# A nanobody against a bacterial copper-binding protein

The surface that the binder covers on this target, a copper-binding protein from Betaproteobacteria, is built from several strands and loops. It mixes methionines and other nonpolar residues with threonines, a tyrosine and a few charged groups. All structures and binding outcomes described here are computed predictions, and none comes from an experiment.

Target sequence: MTFSLLAHRVGISLATLVCAASVFAQASAGLAQGEIRKVDKAAAKITIKHGDIPSIAMPPMTMVFGVKDAAWLENAKAGDKIRFDAVLEGGKYIVTRLEADR

Starting nanobody: QVQLVESGGGLVQPGGSLRLSCVDSRSFISSSQNNWYRQAPGKERELVAALTGDGRTRYADSVKGRFTISRDNAKNTVYLQMRDLKPEDTAVYYCNLPERDSDREPPWGQGTQVTVSS

This is the structural model for those sequences.
Amino acid sequence: MTFSLLAHRVGISLATLVCAASVFAQASAGLAQGEIRKVDKAAAKITIKHGDIPSIAMPPMTMVFGVKDAAWLENAKAGDKIRFDAVLEGGKYIVTRLEADR
Amino acid sequence: QVQLVESGGGLVQPGGSLRLSCVDSRSFISSSQNNWYRQAPGKERELVAALTGDGRTRYADSVKGRFTISRDNAKNTVYLQMRDLKPEDTAVYYCNLPERDSDREPPWGQGTQVTVSS
Repeated sequence: MTFSLLAHRVGISLATLVCAASVFAQASAGLAQGEIRKVDKAAAKITIKHGDIPSIAMPPMTMVFGVKDAAWLENAKAGDKIRFDAVLEGGKYIVTRLEADR
Repeated sequence: QVQLVESGGGLVQPGGSLRLSCVDSRSFISSSQNNWYRQAPGKERELVAALTGDGRTRYADSVKGRFTISRDNAKNTVYLQMRDLKPEDTAVYYCNLPERDSDREPPWGQGTQVTVSS
């Protein structure tokens, strides 16, 4: 066994784990960040000023979304900081997860 | 009334090229994100290309290096230049133009059919 690179492999693995952990912290959370600008409970719509949403290739902007569960809008208000996921489903942009950010 | 119209689709052989156009009669594309989507039969609509207001582009991996999104602000027209077309690119193509700071859902047009047949 000529693999004296065990320390090299461990070093590479350690650096890879650190890089993977950094990527995991962003990718495994999976959530975009944003601020609620408007809530329309009657239409089940929410306007979000958001950061990047990689899952739908949406750059930072303000946009209107539907919500998967209208109950999420009961206590939502303009100014709330949130984390969320969204999809494009049936031609509509829909929030599929919605959490307070703090 | 329809305010957004896609055009330029058609039937082409593999390896061919097409340029799609999207015209929006009621808003300026310079203040929106310009997106192209496609929907193949039996599949969900997927993002193909995006062009931001500040000029950045993003492409689906399946079309990188073959498709180019652009716009002409004077004509208020968004383009999708498609090269090296493959049978897998067969779909109805739609553009969608979310506006910055809008509380209105961006509209969809009827789309334009692209068929790549061997």

Residues are numbered sequentially along each chain, without an antibody numbering scheme. On the target, a loop bearing P54, I56, A57, M58 and P59 leads into the strand M61 to V64. Strand residues K45 and T47 and the hairpin from L88 to Y93 complete the surface.

The nanobody has three variable loops, CDR1 to CDR3, and begins without a reliably predicted position on the target. Each mutant is made from the best design so far and compared with it. Mutations are always in the binder.

## The CDR2 and CDR3 loops

R56S+N96E+R100K is predicted to destabilize the complex. It removes a positive charge from CDR2, adds a negative one to CDR3 and exchanges one basic residue for another. Neither design has a dependable binding mode, so contacts cannot explain the difference. The starting sequence stays.

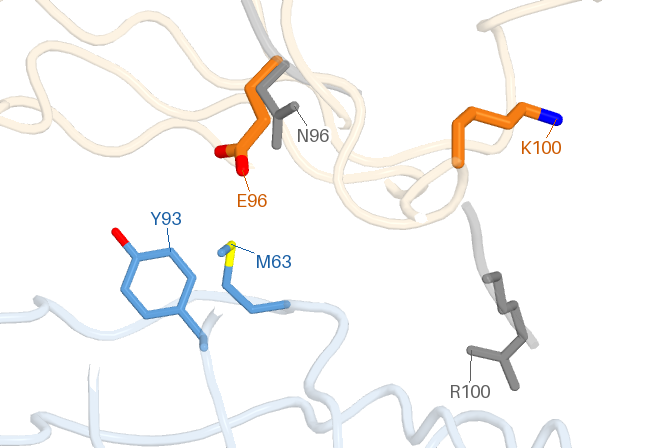
N96E and R100K near target M63 and Y93, with the old binder laid onto the new pose, old side chains in gray, new ones in orange and target residues in blue. The close-ups each come from a single predicted structure, whose polar contacts are dashed; the text counts only contacts that most of the models share.

If the binder acquires G53F, the complex is expected to be more stable. A defined binding mode appears, with the new CDR2 phenylalanine resting against target P59. Glycine has no side chain to offer, whereas an aromatic face suits a proline ring and plausibly helps to locate the binder. G53F is carried forward.

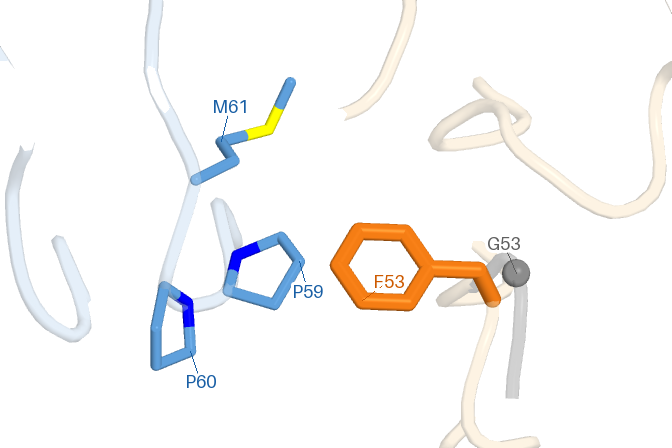
G53F beside target P59, P60 and M61.

## CDR3 and the methionine strand

The P98S mutant is predicted to bind far more weakly than the best design so far. Binder P98 lies against target M58 and M63, and with serine the model can no longer place the binder reliably. A small hydroxyl side chain is probably a poor partner for methionines. Proline stays.

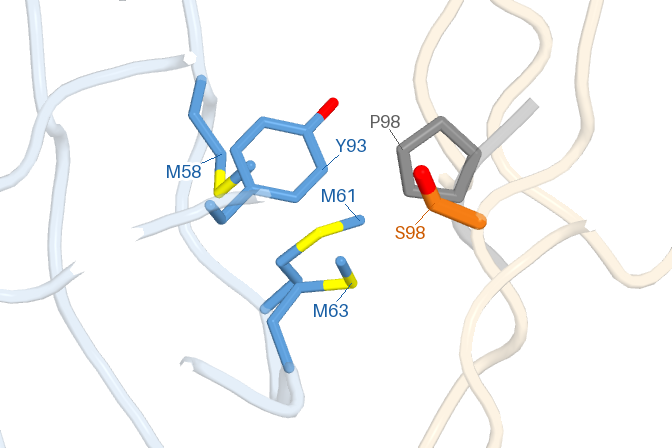
P98S with target M58, M61, M63 and Y93.

With R100V, predicted affinity falls sharply. Binder R100 only grazes target M61 and T62, yet the valine mutant has no well-defined binding mode. Such light contact does not account for the loss, and the mutation is dropped.

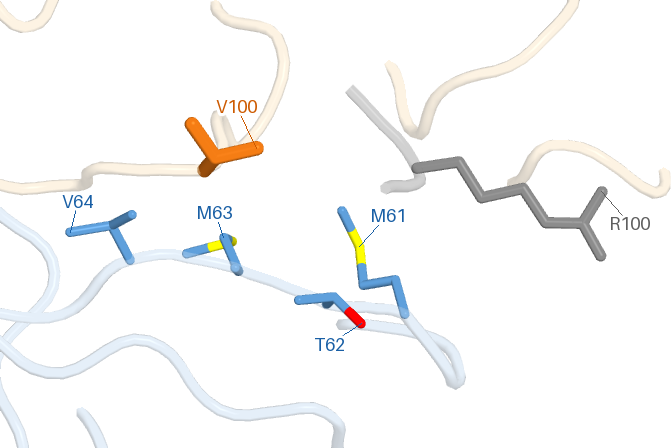
R100V superimposed on the earlier pose, beside target M61 to V64.

The R100L mutant probably binds much less strongly too, and its position on the target is again uncertain. Leucine is longer than valine and unbranched at the β-carbon, so short reach or β-branching alone is an unlikely cause. The position may need a long, charged side chain. Arginine stays.

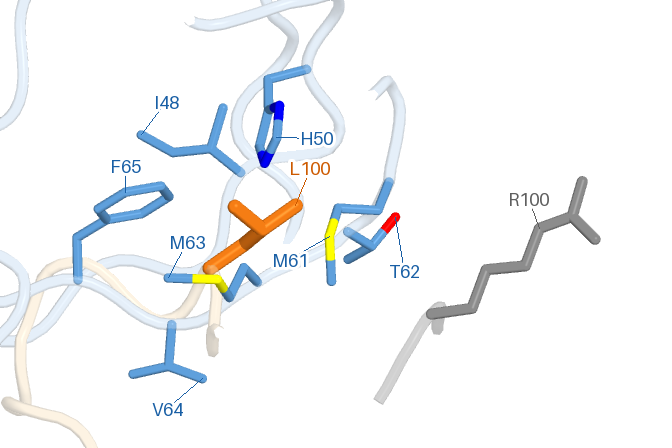
R100L superimposed on the earlier pose, with target I48, H50 and M61 to F65.

For predicted binding, D101L is strongly detrimental. Binder D101 merely brushes target T62, but leucine leaves the complex ill defined. The aspartate may help shape CDR3 or keep it solvated, although the contacts do not show this. It is retained.

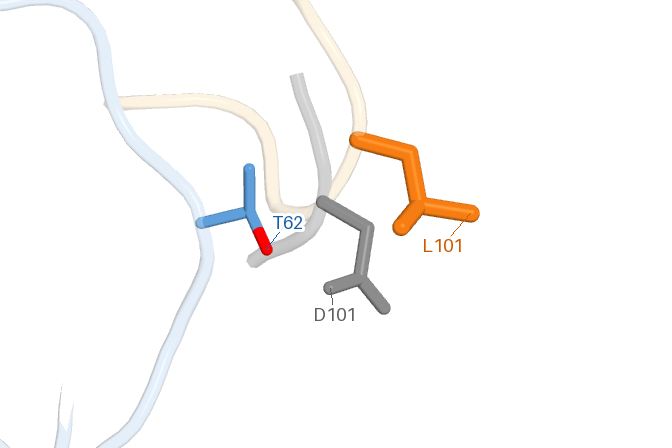
D101L next to target T62.

## CDR1, CDR2 and the target's proline-containing loop

T52V+D101E is predicted to destabilize the complex greatly. Binder T52 sits against target P59, and valine replaces its hydroxyl with a methyl. Glutamate keeps the charge of binder D101 but lengthens the side chain. Both changes look mild, yet no credible binding mode remains. Their effects cannot be separated, and neither is kept.

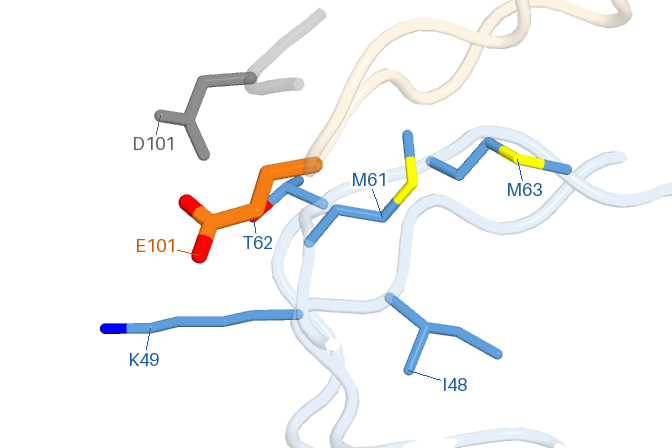
D101E superimposed on the earlier pose, with target I48, K49 and M61 to M63.

Given T52Y, the binder should form a more stable complex, according to the model. Where threonine reaches only target P59, tyrosine covers both A57 and P59. Binder N35 gains hydrogen bonds to the backbone of target I56 and A57, and binder Y37 to that of I56, while binder R58 loses its contact with A57. The broad ring seems to seat the target loop more fully against the binder. T52Y joins G53F.

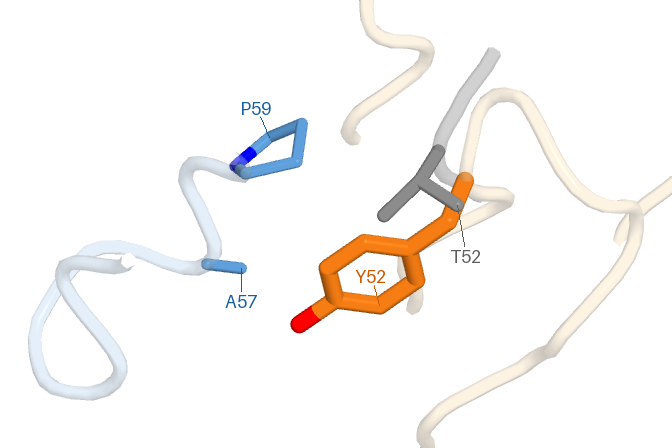
T52Y with target A57 and P59.

The Q33W+N35K+S102N mutant is predicted to bind more weakly. Before the change, binder Q33 and N35 in CDR1 hydrogen-bond to the target loop's backbone, and Q33 also lies against target M58 and P59. Afterwards the binder shifts. Its W33 meets target M61 and M63, its N102 meets V64, and its K35 finds no lasting partner.

Binder Y37, L47 and R58 also lose contacts with the loop. The new nonpolar contacts apparently do not repay the lost backbone hydrogen bonds, and the set is discarded.

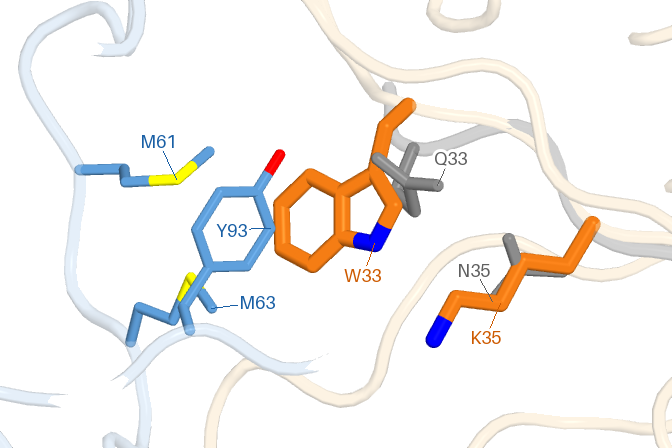
Q33W and N35K with target M61, M63 and Y93, the old binder laid onto the new pose.

## CDR3 between the methionines and Y93

With N96E alone, predicted affinity drops steeply. Binder N96 rests against target Y93 and hydrogen-bonds to it, whereas the glutamate mutant cannot be placed with confidence. In this version of CDR3, the extra length or charge may be hard to accommodate. Asparagine stays.

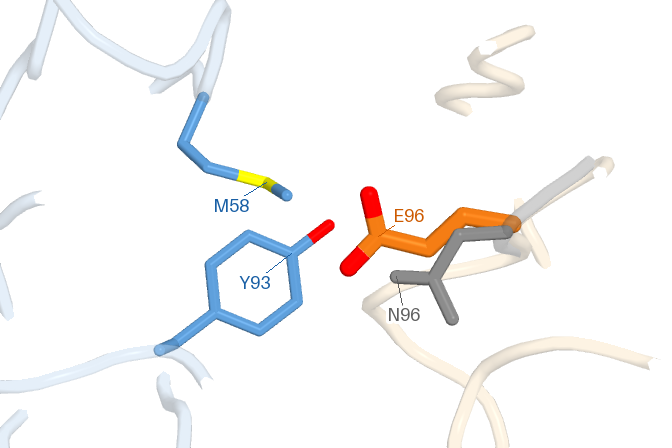
N96E superimposed on the earlier pose, with target M58 and Y93.

The P98L+D103H+R104E mutant is expected to bind much more strongly. Binder P98 by now contacts only target M58, while leucine reaches M58, M61 and Y93. Binder P106 also gains contact with target M63. The new H103 and E104 only skim target V64, much like their predecessors. In exchange, binder Q33 loses its contacts with target M58 and P59, and binder N35 its hydrogen bond to I56.

Leucine filling a nonpolar patch is an attractive explanation, but the altered charges and loop shape could also contribute. All three mutations are carried forward together.

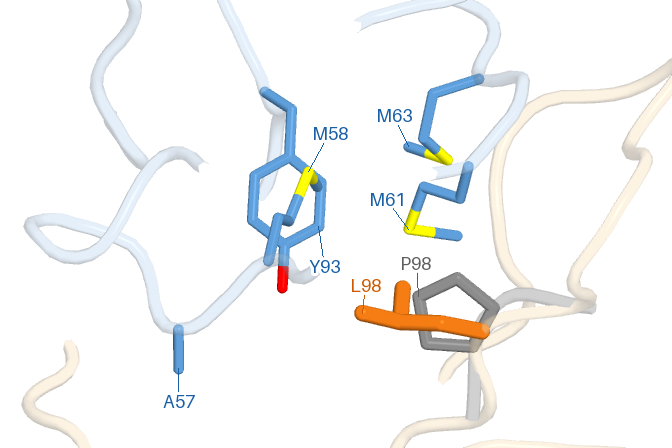
P98L with target A57, M58, M61, M63 and Y93.

In the model, Q33M+R58K+L98V is highly detrimental to binding, and the binder loses its defined position. Methionine lacks the amide with which binder Q33 can hydrogen-bond to the backbone of target A57. Lysine alters the group that binder R58 presents to the backbone of target P54. Valine has less reach than binder L98 toward the target's methionines and Y93. Any of these could matter, and none is kept.

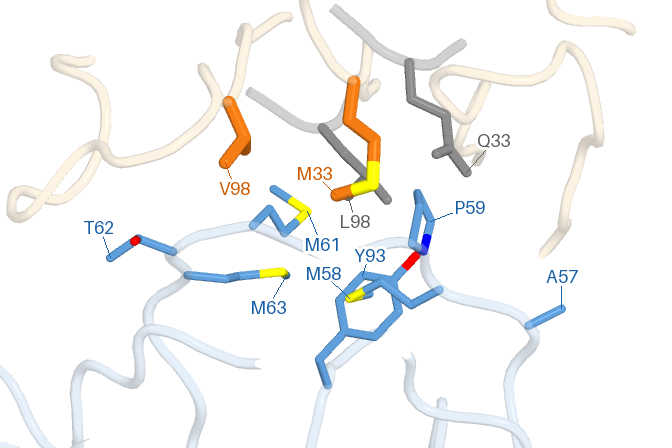
L98V and Q33M with target A57 to P59, M61 to M63 and Y93.

## Backbone contacts and the edges of the site

R100K is predicted to leave the stability of the complex about unchanged. Binder residue 100 now pairs with target T62 through a backbone-to-backbone hydrogen bond, which lysine preserves. Together with the earlier valine and leucine mutants, this suggests that a long, basic side chain suits the position, although those were tested in a different background. Arginine remains.

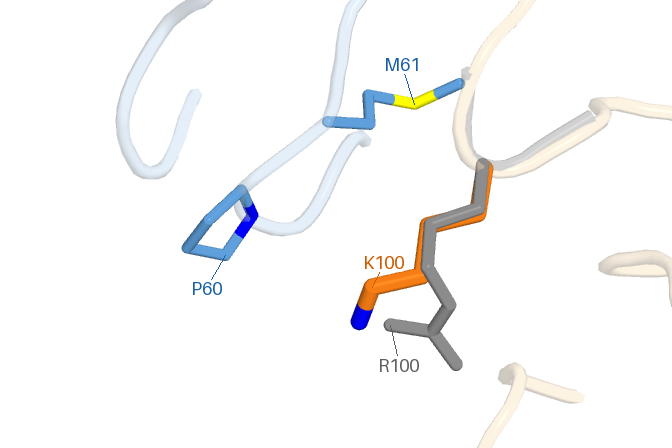
R100K beside target P60 and M61.

If the binder takes on Y52V+D101L+E105L, the complex is expected to be far less stable. The set removes the binder's ring from target A57 and P59 and repeats the earlier unfavorable substitution at binder 101. It also removes binder E105, which lies against target K45 and V64 and forms salt bridges with K45 and K92. Leucine cannot pair with these charges. No reliable binding mode survives, the loss cannot be assigned to one mutation, and all are dropped.

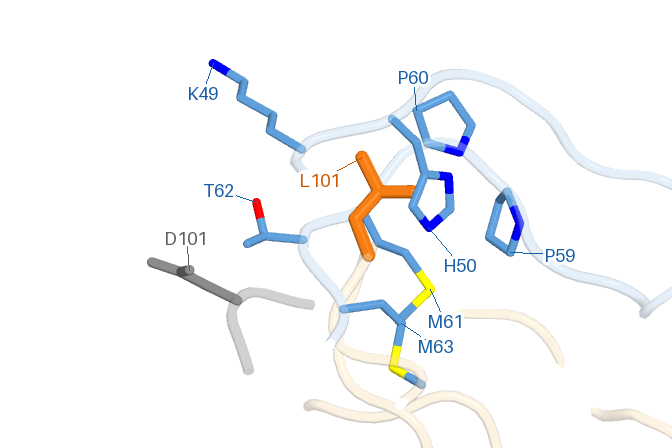
D101L superimposed on the earlier pose, with target K49, H50 and P59 to M63.

The R58K+E104K mutant is predicted to bind more weakly than the best design so far. Binder K58 keeps the hydrogen bond to the backbone of target P54, and binder K104 remains at the fringe of target V64, so the contacts offer no explanation. Reversing a charge near the target's lysines is one possible cause. The pair is set aside.

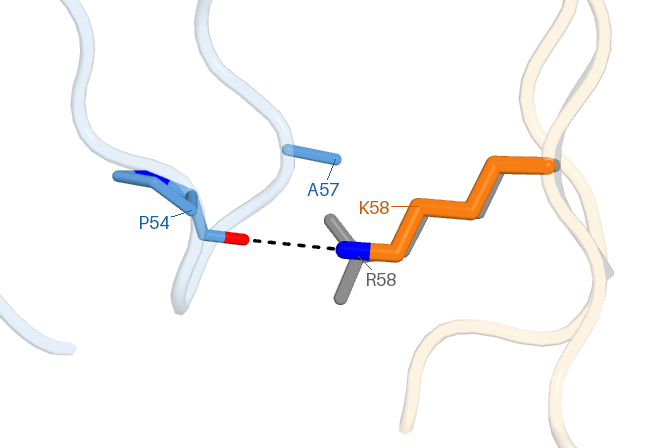
R58K with target P54 and A57.

With N96E+S102H, predicted affinity rises. Binder E96 keeps the hydrogen bond to target Y93 and also lies against that residue. Binder H102 keeps serine's backbone pairing with target T62 and adds contact with M63, a reasonable partner for a flat ring. Binder Q33 and L47 gain contact with target P59 and A57, respectively. Meanwhile, binder L98 draws away from target M58 and Y93, and binder P106 from Y93.

N96E was strongly unfavorable on its own, before the changes at binder 98, 103 and 104. Either those changes or H102 may accommodate it, or the pair may improve in spite of it. Both mutations are carried forward.

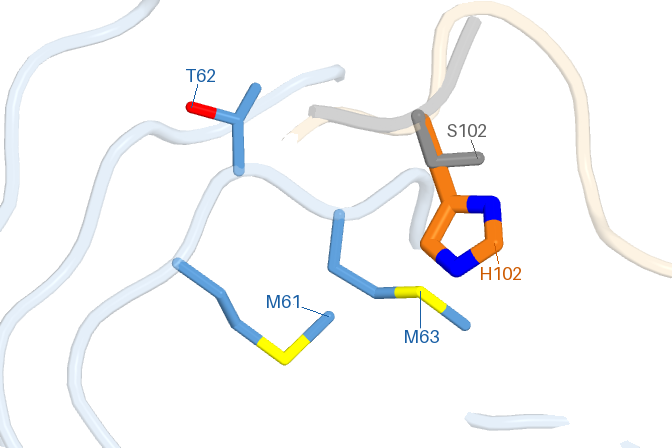
S102H with target M61, T62 and M63.

The R58H+L98P+E99S mutant probably binds much less strongly, and its placement becomes uncertain. Histidine may be too short to maintain the hydrogen bond from binder 58 to the backbone of target P54. Proline removes the leucine that rests on target M61, and serine removes a charge at binder 99, which has only marginal contact with M61. The individual costs are unknown, and the set is dropped.

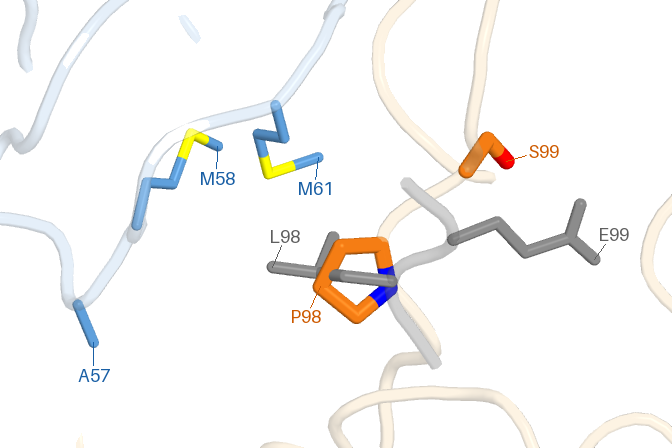
L98P and E99S superimposed on the earlier pose, with target A57, M58 and M61.

For computed binding, F53L+D101S is severely detrimental. Binder L53 fails to hold phenylalanine's contact with target P59, while binder S101 brushes target T62 just as aspartate does. Binder Y52 also leaves target A57 and P59, and binder E105 leaves V64. New contacts from binder N35 to target A57 and from binder L98 to M58 and P59 do not compensate. Disruption of the aromatic pair is a plausible cause, though D101S may share the responsibility. Neither mutation is kept.

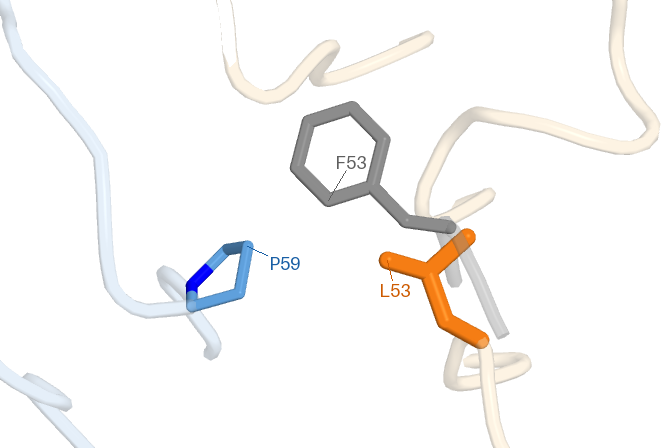
F53L beside target P59.

## The whole interface

The best design overall carries T52Y+G53F+N96E+P98L+S102H+D103H+R104E. It is predicted to bind far better than the starting nanobody, with a confidently modelled interface.

Final nanobody: QVQLVESGGGLVQPGGSLRLSCVDSRSFISSSQNNWYRQAPGKERELVAALYFDGRTRYADSVKGRFTISRDNAKNTVYLQMRDLKPEDTAVYYCELLERDHHEEPPWGQGTQVTVSS

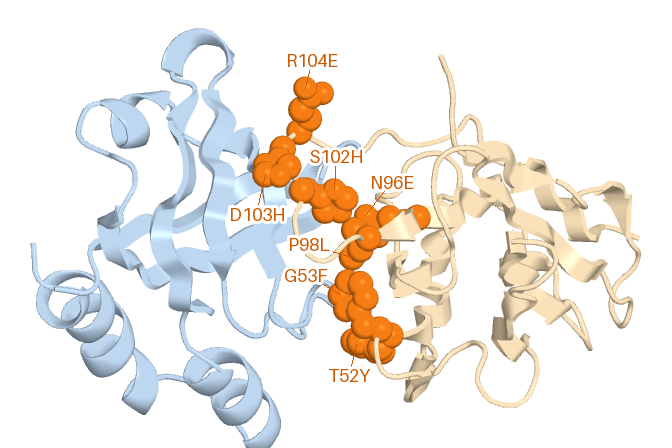
The whole complex, with the target in pale blue, the binder in pale orange and side chains that differ from the start as orange spheres.

On the target loop, the predictions favor aromatic rings at binder 52 and 53 against P59, with Y52 also covering A57. Each was introduced alone and improved predicted binding. Binder Q33 and R58 supply hydrogen-bond donors for the backbone of target A57 and P54, and binder L47 adds nonpolar contact with A57.

Along the methionine strand, the favored arrangement places binder L98 against target M61, and binder H102 and P106 against M63. The backbones of binder 100 and 102 pair with target T62, with arginine or lysine acceptable at 100. Acidic binder E105 complements target K45 and lies against V64.

At the hairpin, binder E96 and framework Y37 hydrogen-bond to target Y93, while binder Y37 and W108 cover L88. Binder W108 also meets target Y93 and the backbone of G91. Binder E44 bonds to the backbone of target G90, despite the like charge of nearby E89. These framework residues were never varied, so their importance is untested.

The predictions disfavor serine at binder 98, valine or leucine at 100, and leucine at 101. Every mutant that replaces D101 fares much worse, so even a lightly contacting residue deserves caution. Sets that remove the CDR2 rings or the CDR1 amides also fare poorly, and glutamate at 96 is supported only alongside the other CDR3 changes.